Target, a Myb-like DNA-binding domain-containing protein from Spironucleus salmonicida (possibly one domain of it): MTRYWNPAEVETLRGAVLAETSPGGVNWEGVAGAVGSKTAKQCSVRFHNIEKFGDRPNARMQWSPLQDHLLLHIAMANGNAWAAVAGQLGVGVSVAKNRYYVLQRMARRDQPVLVLE
Starting design, an antibody Fv with its VH and VL chains: VH: EVQLQESGPSLVKPSQTLSLTCSVTGDSITFTLWSWIRKFPGNKLEYMGYIFFTGSTYYHPSLKSRISITRDTSKNQYYLQLNSVTTEDTATYYCASGVATVWGAGTTVTVSS VL: DIVLTQSPATLSVTPGDSVSLSCRASQSINSNLHWYQQKSHESPRLLIKYASTLESGIPSRFSGSGSGTDFTLSINSVETEDFGMYFCQQLQEDPVTFGGGTKLEIK

Folding the sequences together gives this model.
Amino acid sequence: MTRYWNPAEVETLRGAVLAETSPGGVNWEGVAGAVGSKTAKQCSVRFHNIEKFGDRPNARMQWSPLQDHLLLHIAMANGNAWAAVAGQLGVGVSVAKNRYYVLQRMARRDQPVLVLE
Amino acid sequence: EVQLQESGPSLVKPSQTLSLTCSVTGDSITFTLWSWIRKFPGNKLEYMGYIFFTGSTYYHPSLKSRISITRDTSKNQYYLQLNSVTTEDTATYYCASGVATVWGAGTTVTVSS
Amino acid sequence: DIVLTQSPATLSVTPGDSVSLSCRASQSINSNLHWYQQKSHESPRLLIKYASTLESGIPSRFSGSGSGTDFTLSINSVETEDFGMYFCQQLQEDPVTFGGGTKLEIK
Repeated sequence: MTRYWNPAEVETLRGAVLAETSPGGVNWEGVAGAVGSKTAKQCSVRFHNIEKFGDRPNARMQWSPLQDHLLLHIAMANGNAWAAVAGQLGVGVSVAKNRYYVLQRMARRDQPVLVLE
Repeated sequence: EVQLQESGPSLVKPSQTLSLTCSVTGDSITFTLWSWIRKFPGNKLEYMGYIFFTGSTYYHPSLKSRISITRDTSKNQYYLQLNSVTTEDTATYYCASGVATVWGAGTTVTVSS
Repeated sequence: DIVLTQSPATLSVTPGDSVSLSCRASQSINSNLHWYQQKSHESPRLLIKYASTLESGIPSRFSGSGSGTDFTLSINSVETEDFGMYFCQQLQEDPVTFGGGTKLEIK
């Protein structure tokens, strides 16, 4: 299935996510049913890309070393509960998660594999 | 059980350079962030700056022209250099892990003729 | 720079009293605030991180609350070892700043 989304499909996606969200999460099968032209996974991926970058990809946060440290410190203390981490930092969930793994890769490259937790 | 210990001179003359060493045990300074903080007479704390594991540094704007924070990862030490000191730099100097999770013992530095 | 204003400057209490120490930020810092204790002739010790999380090894009589601009450190039933200086610190943005401190002293 193609990844192309026309404006009508995106609008339907936004409305369906609002309708299918509960405290337990989003019912992606229900969202896909409403969109009709995409799978549950395609809907989830598309919506998380919108959440991660908004409608403007250059809205991506510039990270200072202080913010990077806070991200690492909060994430390690909260067992990678990304909603809580993101809330504490005031950023999107995907933004926090993606930055964390970038920093972990940077740390592994600068530290031998013998460094474990 | 990270432990930090400051070392260096206790007396420095005005216009000279203050140089301090922080020796770290129980953790590696290659992750994540390592700080210098000072406490003035009268209990005022000033966060002087830090070195991040990538090598990036941040310095308090009031010190930016005079301060340098560097490290030697093979010795697990990081350093404070403060140039052109005056009597107003008299303080107890601390190194600290992170933004100040664990503090060193502190070293009192007097700037006096 | 974010200014942290601690009040009162001095708090005189009897062991067994319960007390609250205030820290007010000049702009929102969300929950990015730490509390430290410094006793005479000792280094500062982290008590509370991120406004409300008790640091490991710190007695449960200490607690923190608040978000945004108004923060409180509470000590339930002060013990003799609790007397000393208390500082708040914001980590929201560089430069990281400290409050002026509150001295907790025996009445």

The binding effects described here come from computation, as do the structures; none was measured in a laboratory. Residues are numbered sequentially along each chain.

The site on the target was mostly helical. P65, L66, L70, L72, I74, M76, L89, L103, M106 and A107 gave it a greasy character, while D68, H69, H73, Q88 and Q104 added polar groups. In the starting model, VH F31, F52 and F53 supplied aromatic surface, and VH T32 hydrogen-bonded to target H69. VH Y50 and VL D94 sat by L66. On the VL side, Y50 covered L70, H73 and I74 and hydrogen-bonded to H73. Each step below changed the parent sequence, meaning the best design up to that point.

**Step 1: VL N30L**

The swap replaced a polar asparagine in CDR-L1 with leucine. N30 had only grazed target Q88. Predicted affinity rose, and L30 entered the parent sequence. The leucine now lay against L89, so a likely reason is that a greasy side chain suited this greasy neighbor better than an amide did.

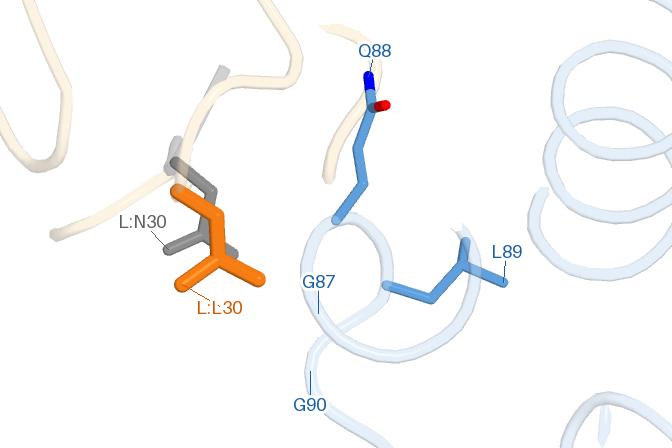
VL N30L near target residues Q88 and L89, with the old side chain in gray, the new one in orange and the target's residues in blue. Dashes in these pictures mark polar contacts in a single prediction; a bond that most other predictions lack is treated as absent in the text.

**Step 2: VH T54P + VL S31D**

Two swaps came together. VH T54, in CDR-H2, made slight contact with target M106; VL S31, in CDR-L1, did the same with Q88. The predicted effect was strongly negative, and the parent sequence was kept. The model could not place this variant reliably on the target, so there were no contacts to explain the drop. Proline's rigidity or aspartate's charge may have contributed, but the pair cannot be separated.

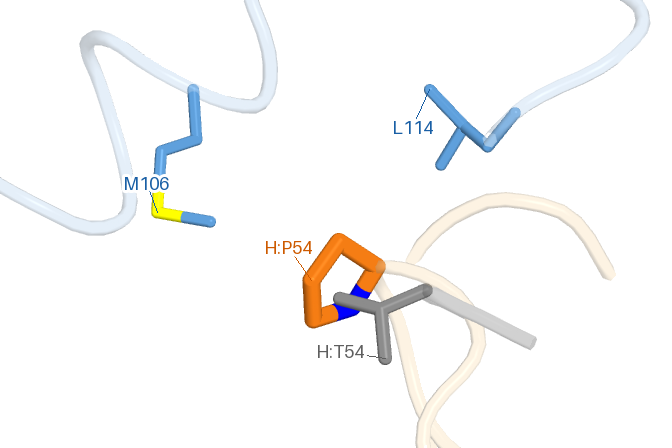
VH T54P, shown with target residues M106 and L114.

**Step 3: VH F31I + VL L30V**

Both swaps trimmed hydrophobic side chains. VH F31, in CDR-H1, covered target L72, M76 and A107, while VL L30 lay against L89. The modelled interface deteriorated, and neither swap was kept. I31 now met only L114, and V30 met Q88 instead of L89. VH T32 also lost L72, and VH F53 lost M106. The smaller side chains probably filled the site less well, though the share of each is unknown.

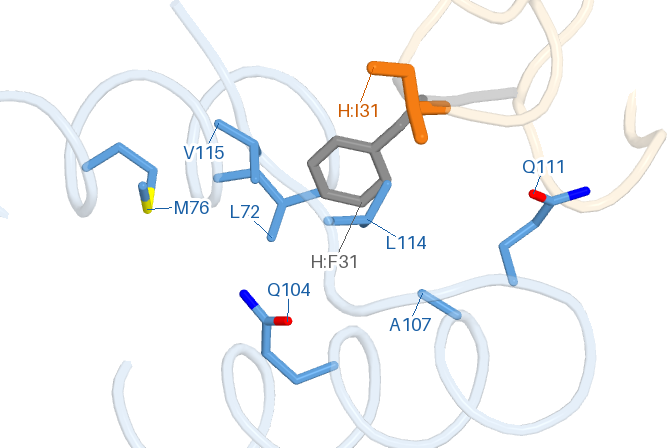
VH F31I, shown with target residues L72, M76, A107 and L114.

**Step 4: VL N32L**

The parent's N32, in CDR-L1, used its side chain to hydrogen-bond to the backbone of target Q88. Leucine cannot make that bond. Even so, the variant was more likely to bind, by the model, and L32 joined the parent sequence. The new side chain only brushed L70, I74 and Q88, and VL Y50 lost its contact with Q88. The contacts alone do not account for the gain; perhaps a nonpolar residue was simply easier to bury beside L70 and I74.

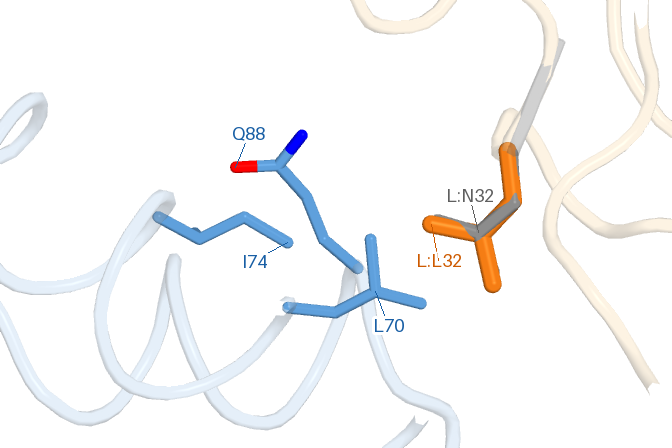
VL N32L, shown with target residues L70, I74 and Q88.

**Step 5: VL Y50L + VL L91Y**

VL Y50, in CDR-L2, covered target L70, H73 and I74 and hydrogen-bonded to H73. VL L91, in CDR-L3, rested on L70. With both swapped, the variant was expected to have reduced affinity, and the parent sequence stood. L50 kept only light contact with I74 and Q88, while Y91 still reached L70. Across the interface, VH V99 let go of L66 and H69. Losing the tyrosine's ring and hydrogen bond is a plausible cause, but L91Y was not tested apart.

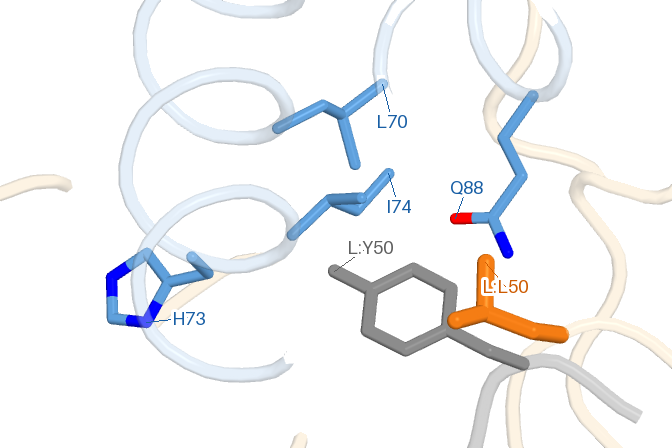
VL Y50L, shown with target residues L70, H73, I74 and Q88.

**Step 6: VL L32H**

This swap put a polar ring where L32 had lightly touched target L70, I74 and Q88. Histidine could again hydrogen-bond here, as the original asparagine had. It did so, to the backbone of Q88, and it also lay against L70, yet predicted affinity fell. The parent sequence kept L32. Nearby, VL L30 lost its contact with L89. As in step 4, the hydrogen bond did not seem to repay the cost of burying a polar group.

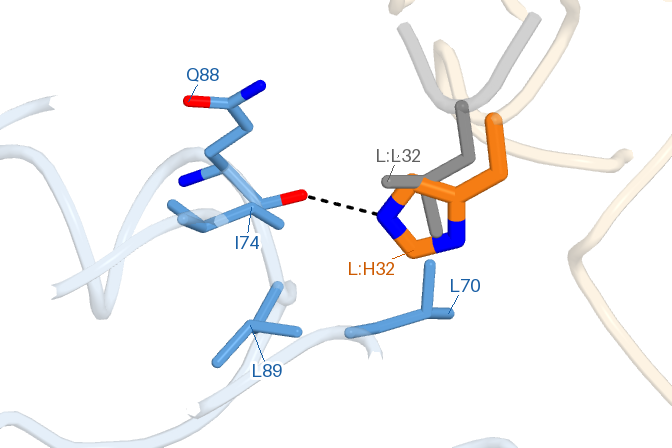
VL L32H, shown with target residues L70, I74, Q88 and L89.

**Step 7: VL Y50F + VL D94Q**

Phenylalanine removed only the hydroxyl of VL Y50, which hydrogen-bonded to target H73 and lay over L70, H73 and I74. The second swap neutralized VL D94, in CDR-L3, which sat against L66. The variant was much less likely to bind, by the model, and was dropped. F50 still covered the same three residues but without the hydrogen bond, and Q94 still met L66. On the other chain, VH Y50 lost L66, and VH F52 and V99 both lost H69. The missing hydrogen bond probably hurt, but the joint test leaves D94Q's part open.

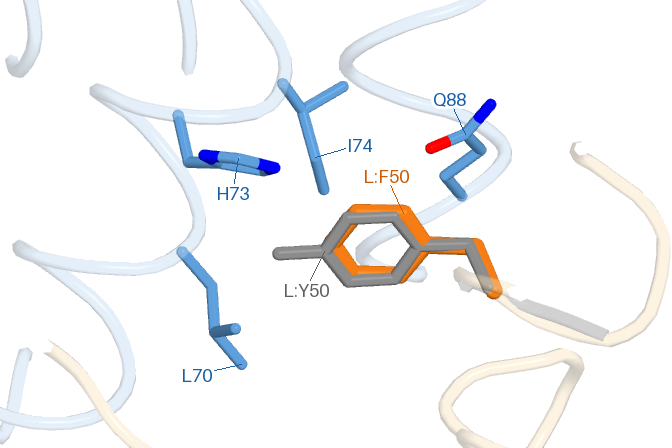
VL Y50F, with the old binder laid onto the new pose, near target residues L70, H73, I74 and Q88.

**Step 8: VH V99P + VL D94P**

Two prolines went into the CDR3 loops. VH V99 had rested on target L66 and H69, and VL D94 on L66. The modelled interface deteriorated badly, and the parent sequence was unchanged. P99 kept both of its contacts, but P94 held none steadily. VH L33 gained L66, while VL L30 lost L89 and VL V96 lost L66. Proline's stiffness may have disturbed the loops, though the model cannot say which one mattered more.

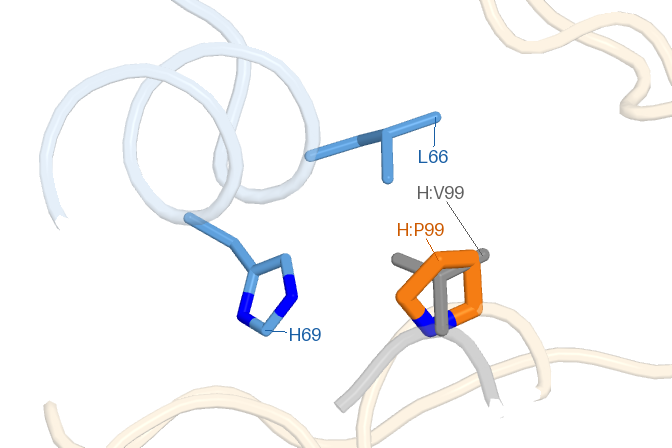
VH V99P, shown with target residues L66 and H69.

**Step 9: VH F31R + VH F52D**

Here two aromatic residues became charged ones. VH F31 covered target L72 and A107; VH F52, in CDR-H2, covered P65, D68 and H69. The predicted effect was negative, and both phenylalanines stayed. R31 merely skimmed V113, and D52 kept only P65. VH T32 lost its hydrogen bond to H69 and its contact with L72, and VH F53 lost A107. Charged side chains were probably poor replacements for aromatic surface here, although the two effects remain mixed.

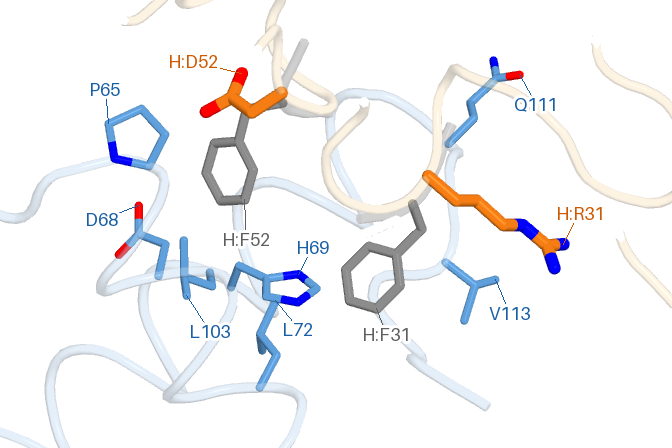
VH F31R and F52D, shown with target residues P65, D68, H69, L72 and V113.

**Step 10: VH S56R**

VH S56, in CDR-H2, just touched target P65. Arginine offered length and positive charge. Predicted affinity was essentially unchanged, so the parent sequence kept serine. R56 did rest more fully on P65, but proline has no charge to pair with arginine's, which may be why the added contact brought no visible benefit.

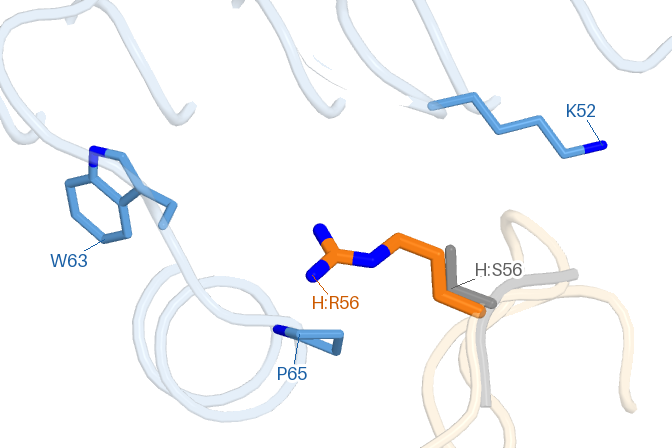
VH S56R, shown with target residues K52, W63 and P65.

**Step 11: VH Y50H**

VH Y50, in CDR-H2, lay against target P65 and L66, and its side chain hydrogen-bonded to the backbone of L66. Histidine is a smaller ring. The model saw almost no difference in affinity, and tyrosine was retained. H50 made only faint contact with P65 and L66, and the hydrogen bond was gone, while VH F52 gained L103. That gain may have offset the loss, but the contacts do not settle it.

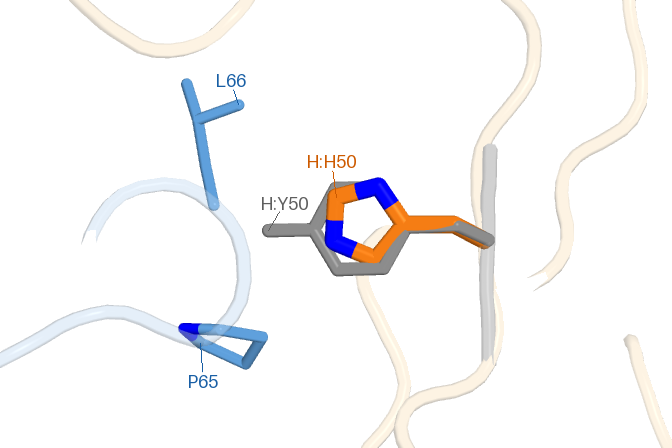
VH Y50H, shown with target residues P65 and L66.

**Step 12: VH F52V**

This swap tested VH F52 alone, exchanging its ring for a small greasy side chain. F52 covered target P65, D68 and H69. The variant was less likely to bind, by the model, and F52 remained. V52 reached only P65. Next to it, VH F31 lost L72 and A107, and VH T32 lost its hydrogen bond to H69. Since valine is also hydrophobic, size or aromaticity appeared to be what was missing.

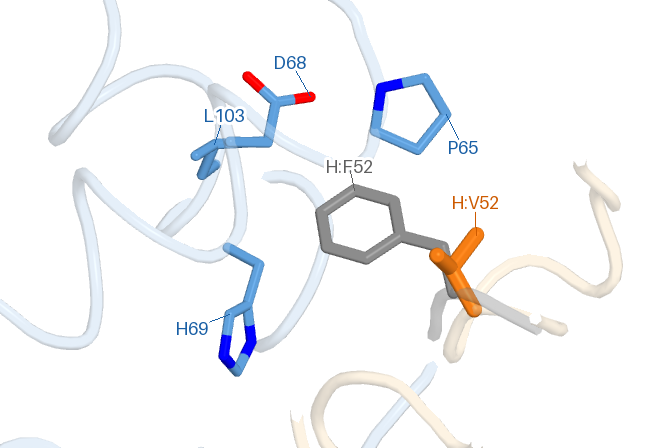
VH F52V, shown with target residues P65, D68, H69 and L103.

**Step 13: VH T32W + VL V96I**

VH T32, in CDR-H1, hydrogen-bonded to target H69 and touched L72. VL V96, in CDR-L3, lay against L66. One swap was drastic, the other modest. Together they were expected to enhance affinity, and both entered the parent sequence. W32 spread over H69, L72, H73 and M76, and I96 stayed on L66. The backbone of VH L33 gained a hydrogen bond to H69, while VH V99 lost L66 and H69. The tryptophan's broad aromatic surface is a likely contributor, but V96I's share was never isolated.

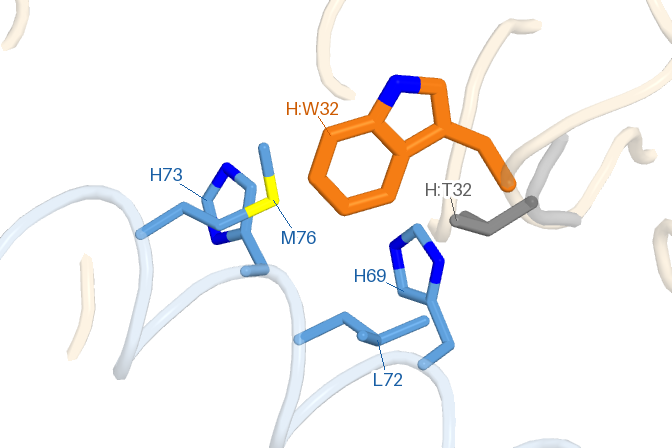
VH T32W, shown with target residues H69, L72, H73 and M76.

**Step 14: VH Y50R**

VH Y50 was tried again, this time as arginine. The tyrosine still lay on target P65 and L66 and hydrogen-bonded to the backbone of L66. Predicted affinity fell sharply, and Y50 stayed. No dependable placement came out of the model, so contacts cannot explain the result. Histidine had been tolerated in step 11; arginine's greater length and full charge may have suited this greasy spot less.

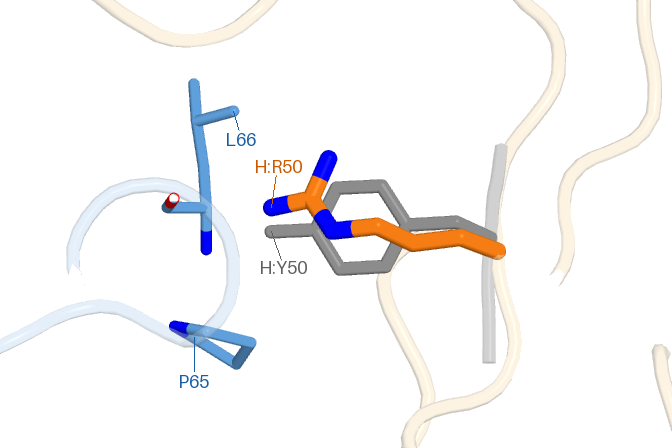
VH Y50R, with the variant laid onto the earlier design's pose, near target residues P65 and L66.

**Step 15: VH T54V + VL Y50F**

VH T54 had slight contact with target M106. VL Y50 covered L70, H73 and I74 and hydrogen-bonded to H73. The modelled interface deteriorated, and the parent sequence held. V54 settled more firmly on M106, and F50 kept its three neighbors but lost the hydrogen bond. As in step 7, that loss is the likelier cause, though again Y50F was not alone.

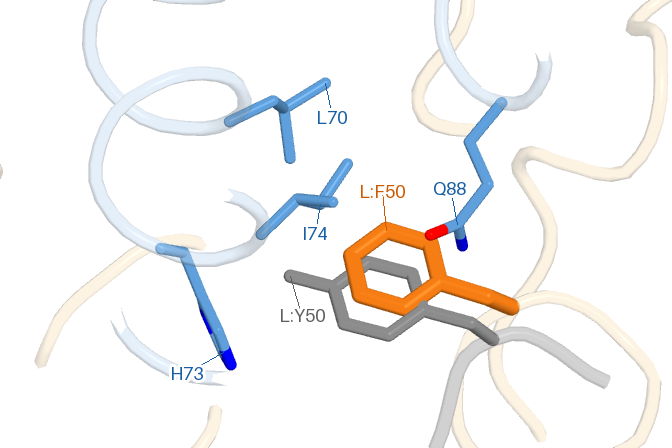
VL Y50F, shown with target residues L70, H73, I74 and Q88.

**Step 16: VH W32D + VH F52D**

Two aromatic residues were swapped for aspartate. VH W32 covered target H69, L72, H73 and M76; VH F52 covered P65, D68 and H69. The pair was expected to reduce affinity, and neither swap was adopted. D32 did hydrogen-bond to H69 and H73, and VH V99 regained H69. But D52 kept only P65, and VH F31 lost L72, M76 and A107. The new polar bonds probably did not make up for the lost aromatic surface.

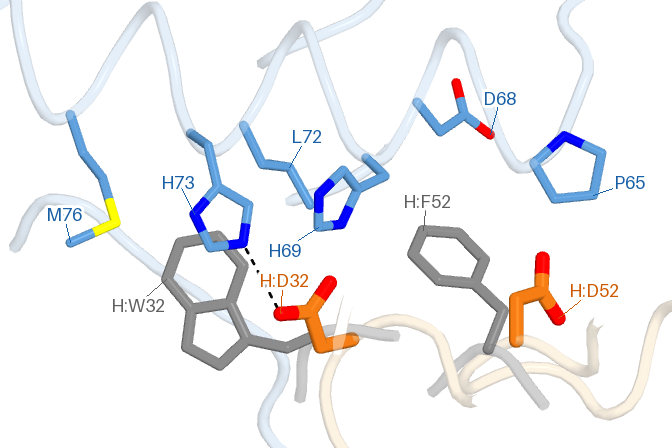
VH W32D and F52D, shown with target residues P65, D68, H69, L72, H73 and M76.

**The design that came out best**

The best design was the one from step 13, carrying VL N30L, VL N32L, VH T32W and VL V96I. It was predicted to bind far better than the start, with a confidently modelled interface.

Best design, VH and VL: VH: EVQLQESGPSLVKPSQTLSLTCSVTGDSITFWLWSWIRKFPGNKLEYMGYIFFTGSTYYHPSLKSRISITRDTSKNQYYLQLNSVTTEDTATYYCASGVATVWGAGTTVTVSS VL: DIVLTQSPATLSVTPGDSVSLSCRASQSILSLLHWYQQKSHESPRLLIKYASTLESGIPSRFSGSGSGTDFTLSINSVETEDFGMYFCQQLQEDPITFGGGTKLEIK

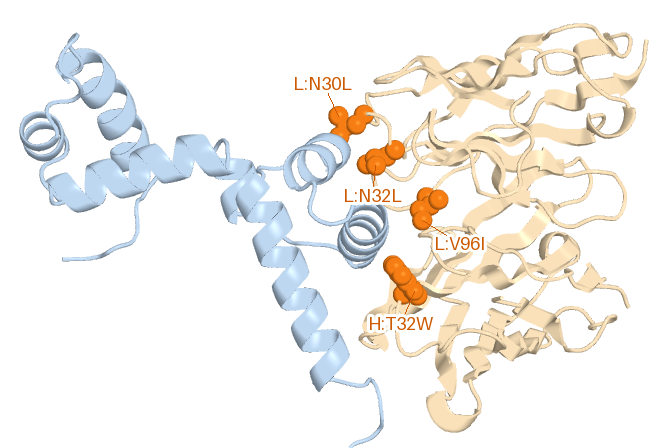
The whole complex, with the target in pale blue, the binder in pale orange and the side chains that differ from the start as orange spheres.

**What this target wants from a binder**

The predictions favor broad aromatic surface from VH. F52 has the clearest support: valine alone weakened the prediction, and aspartate did no better in two paired tests. F31, over L72, M76 and A107, also looks worth keeping, though isoleucine and arginine were each tried only alongside another swap. At position 32, tryptophan over H69, L72, H73 and M76 is favored, with the same caution about its partners.

On VL, leucine at positions 30 and 32 is favored over asparagine, and at 32 over histidine too, even though both polar residues made a hydrogen bond there. VL Y50 seems to need both its ring and its hydrogen bond to H73: every variant lacking that bond scored lower, always in company with another swap.

VH Y50 tolerated histidine but not arginine, and VH S56 gained nothing from arginine. The predictions advise against putting charge in place of aromatic residues facing the greasy patches, and suggest caution with proline in the CDR loops. They also show that an extra contact or hydrogen bond does not by itself promise a better binder.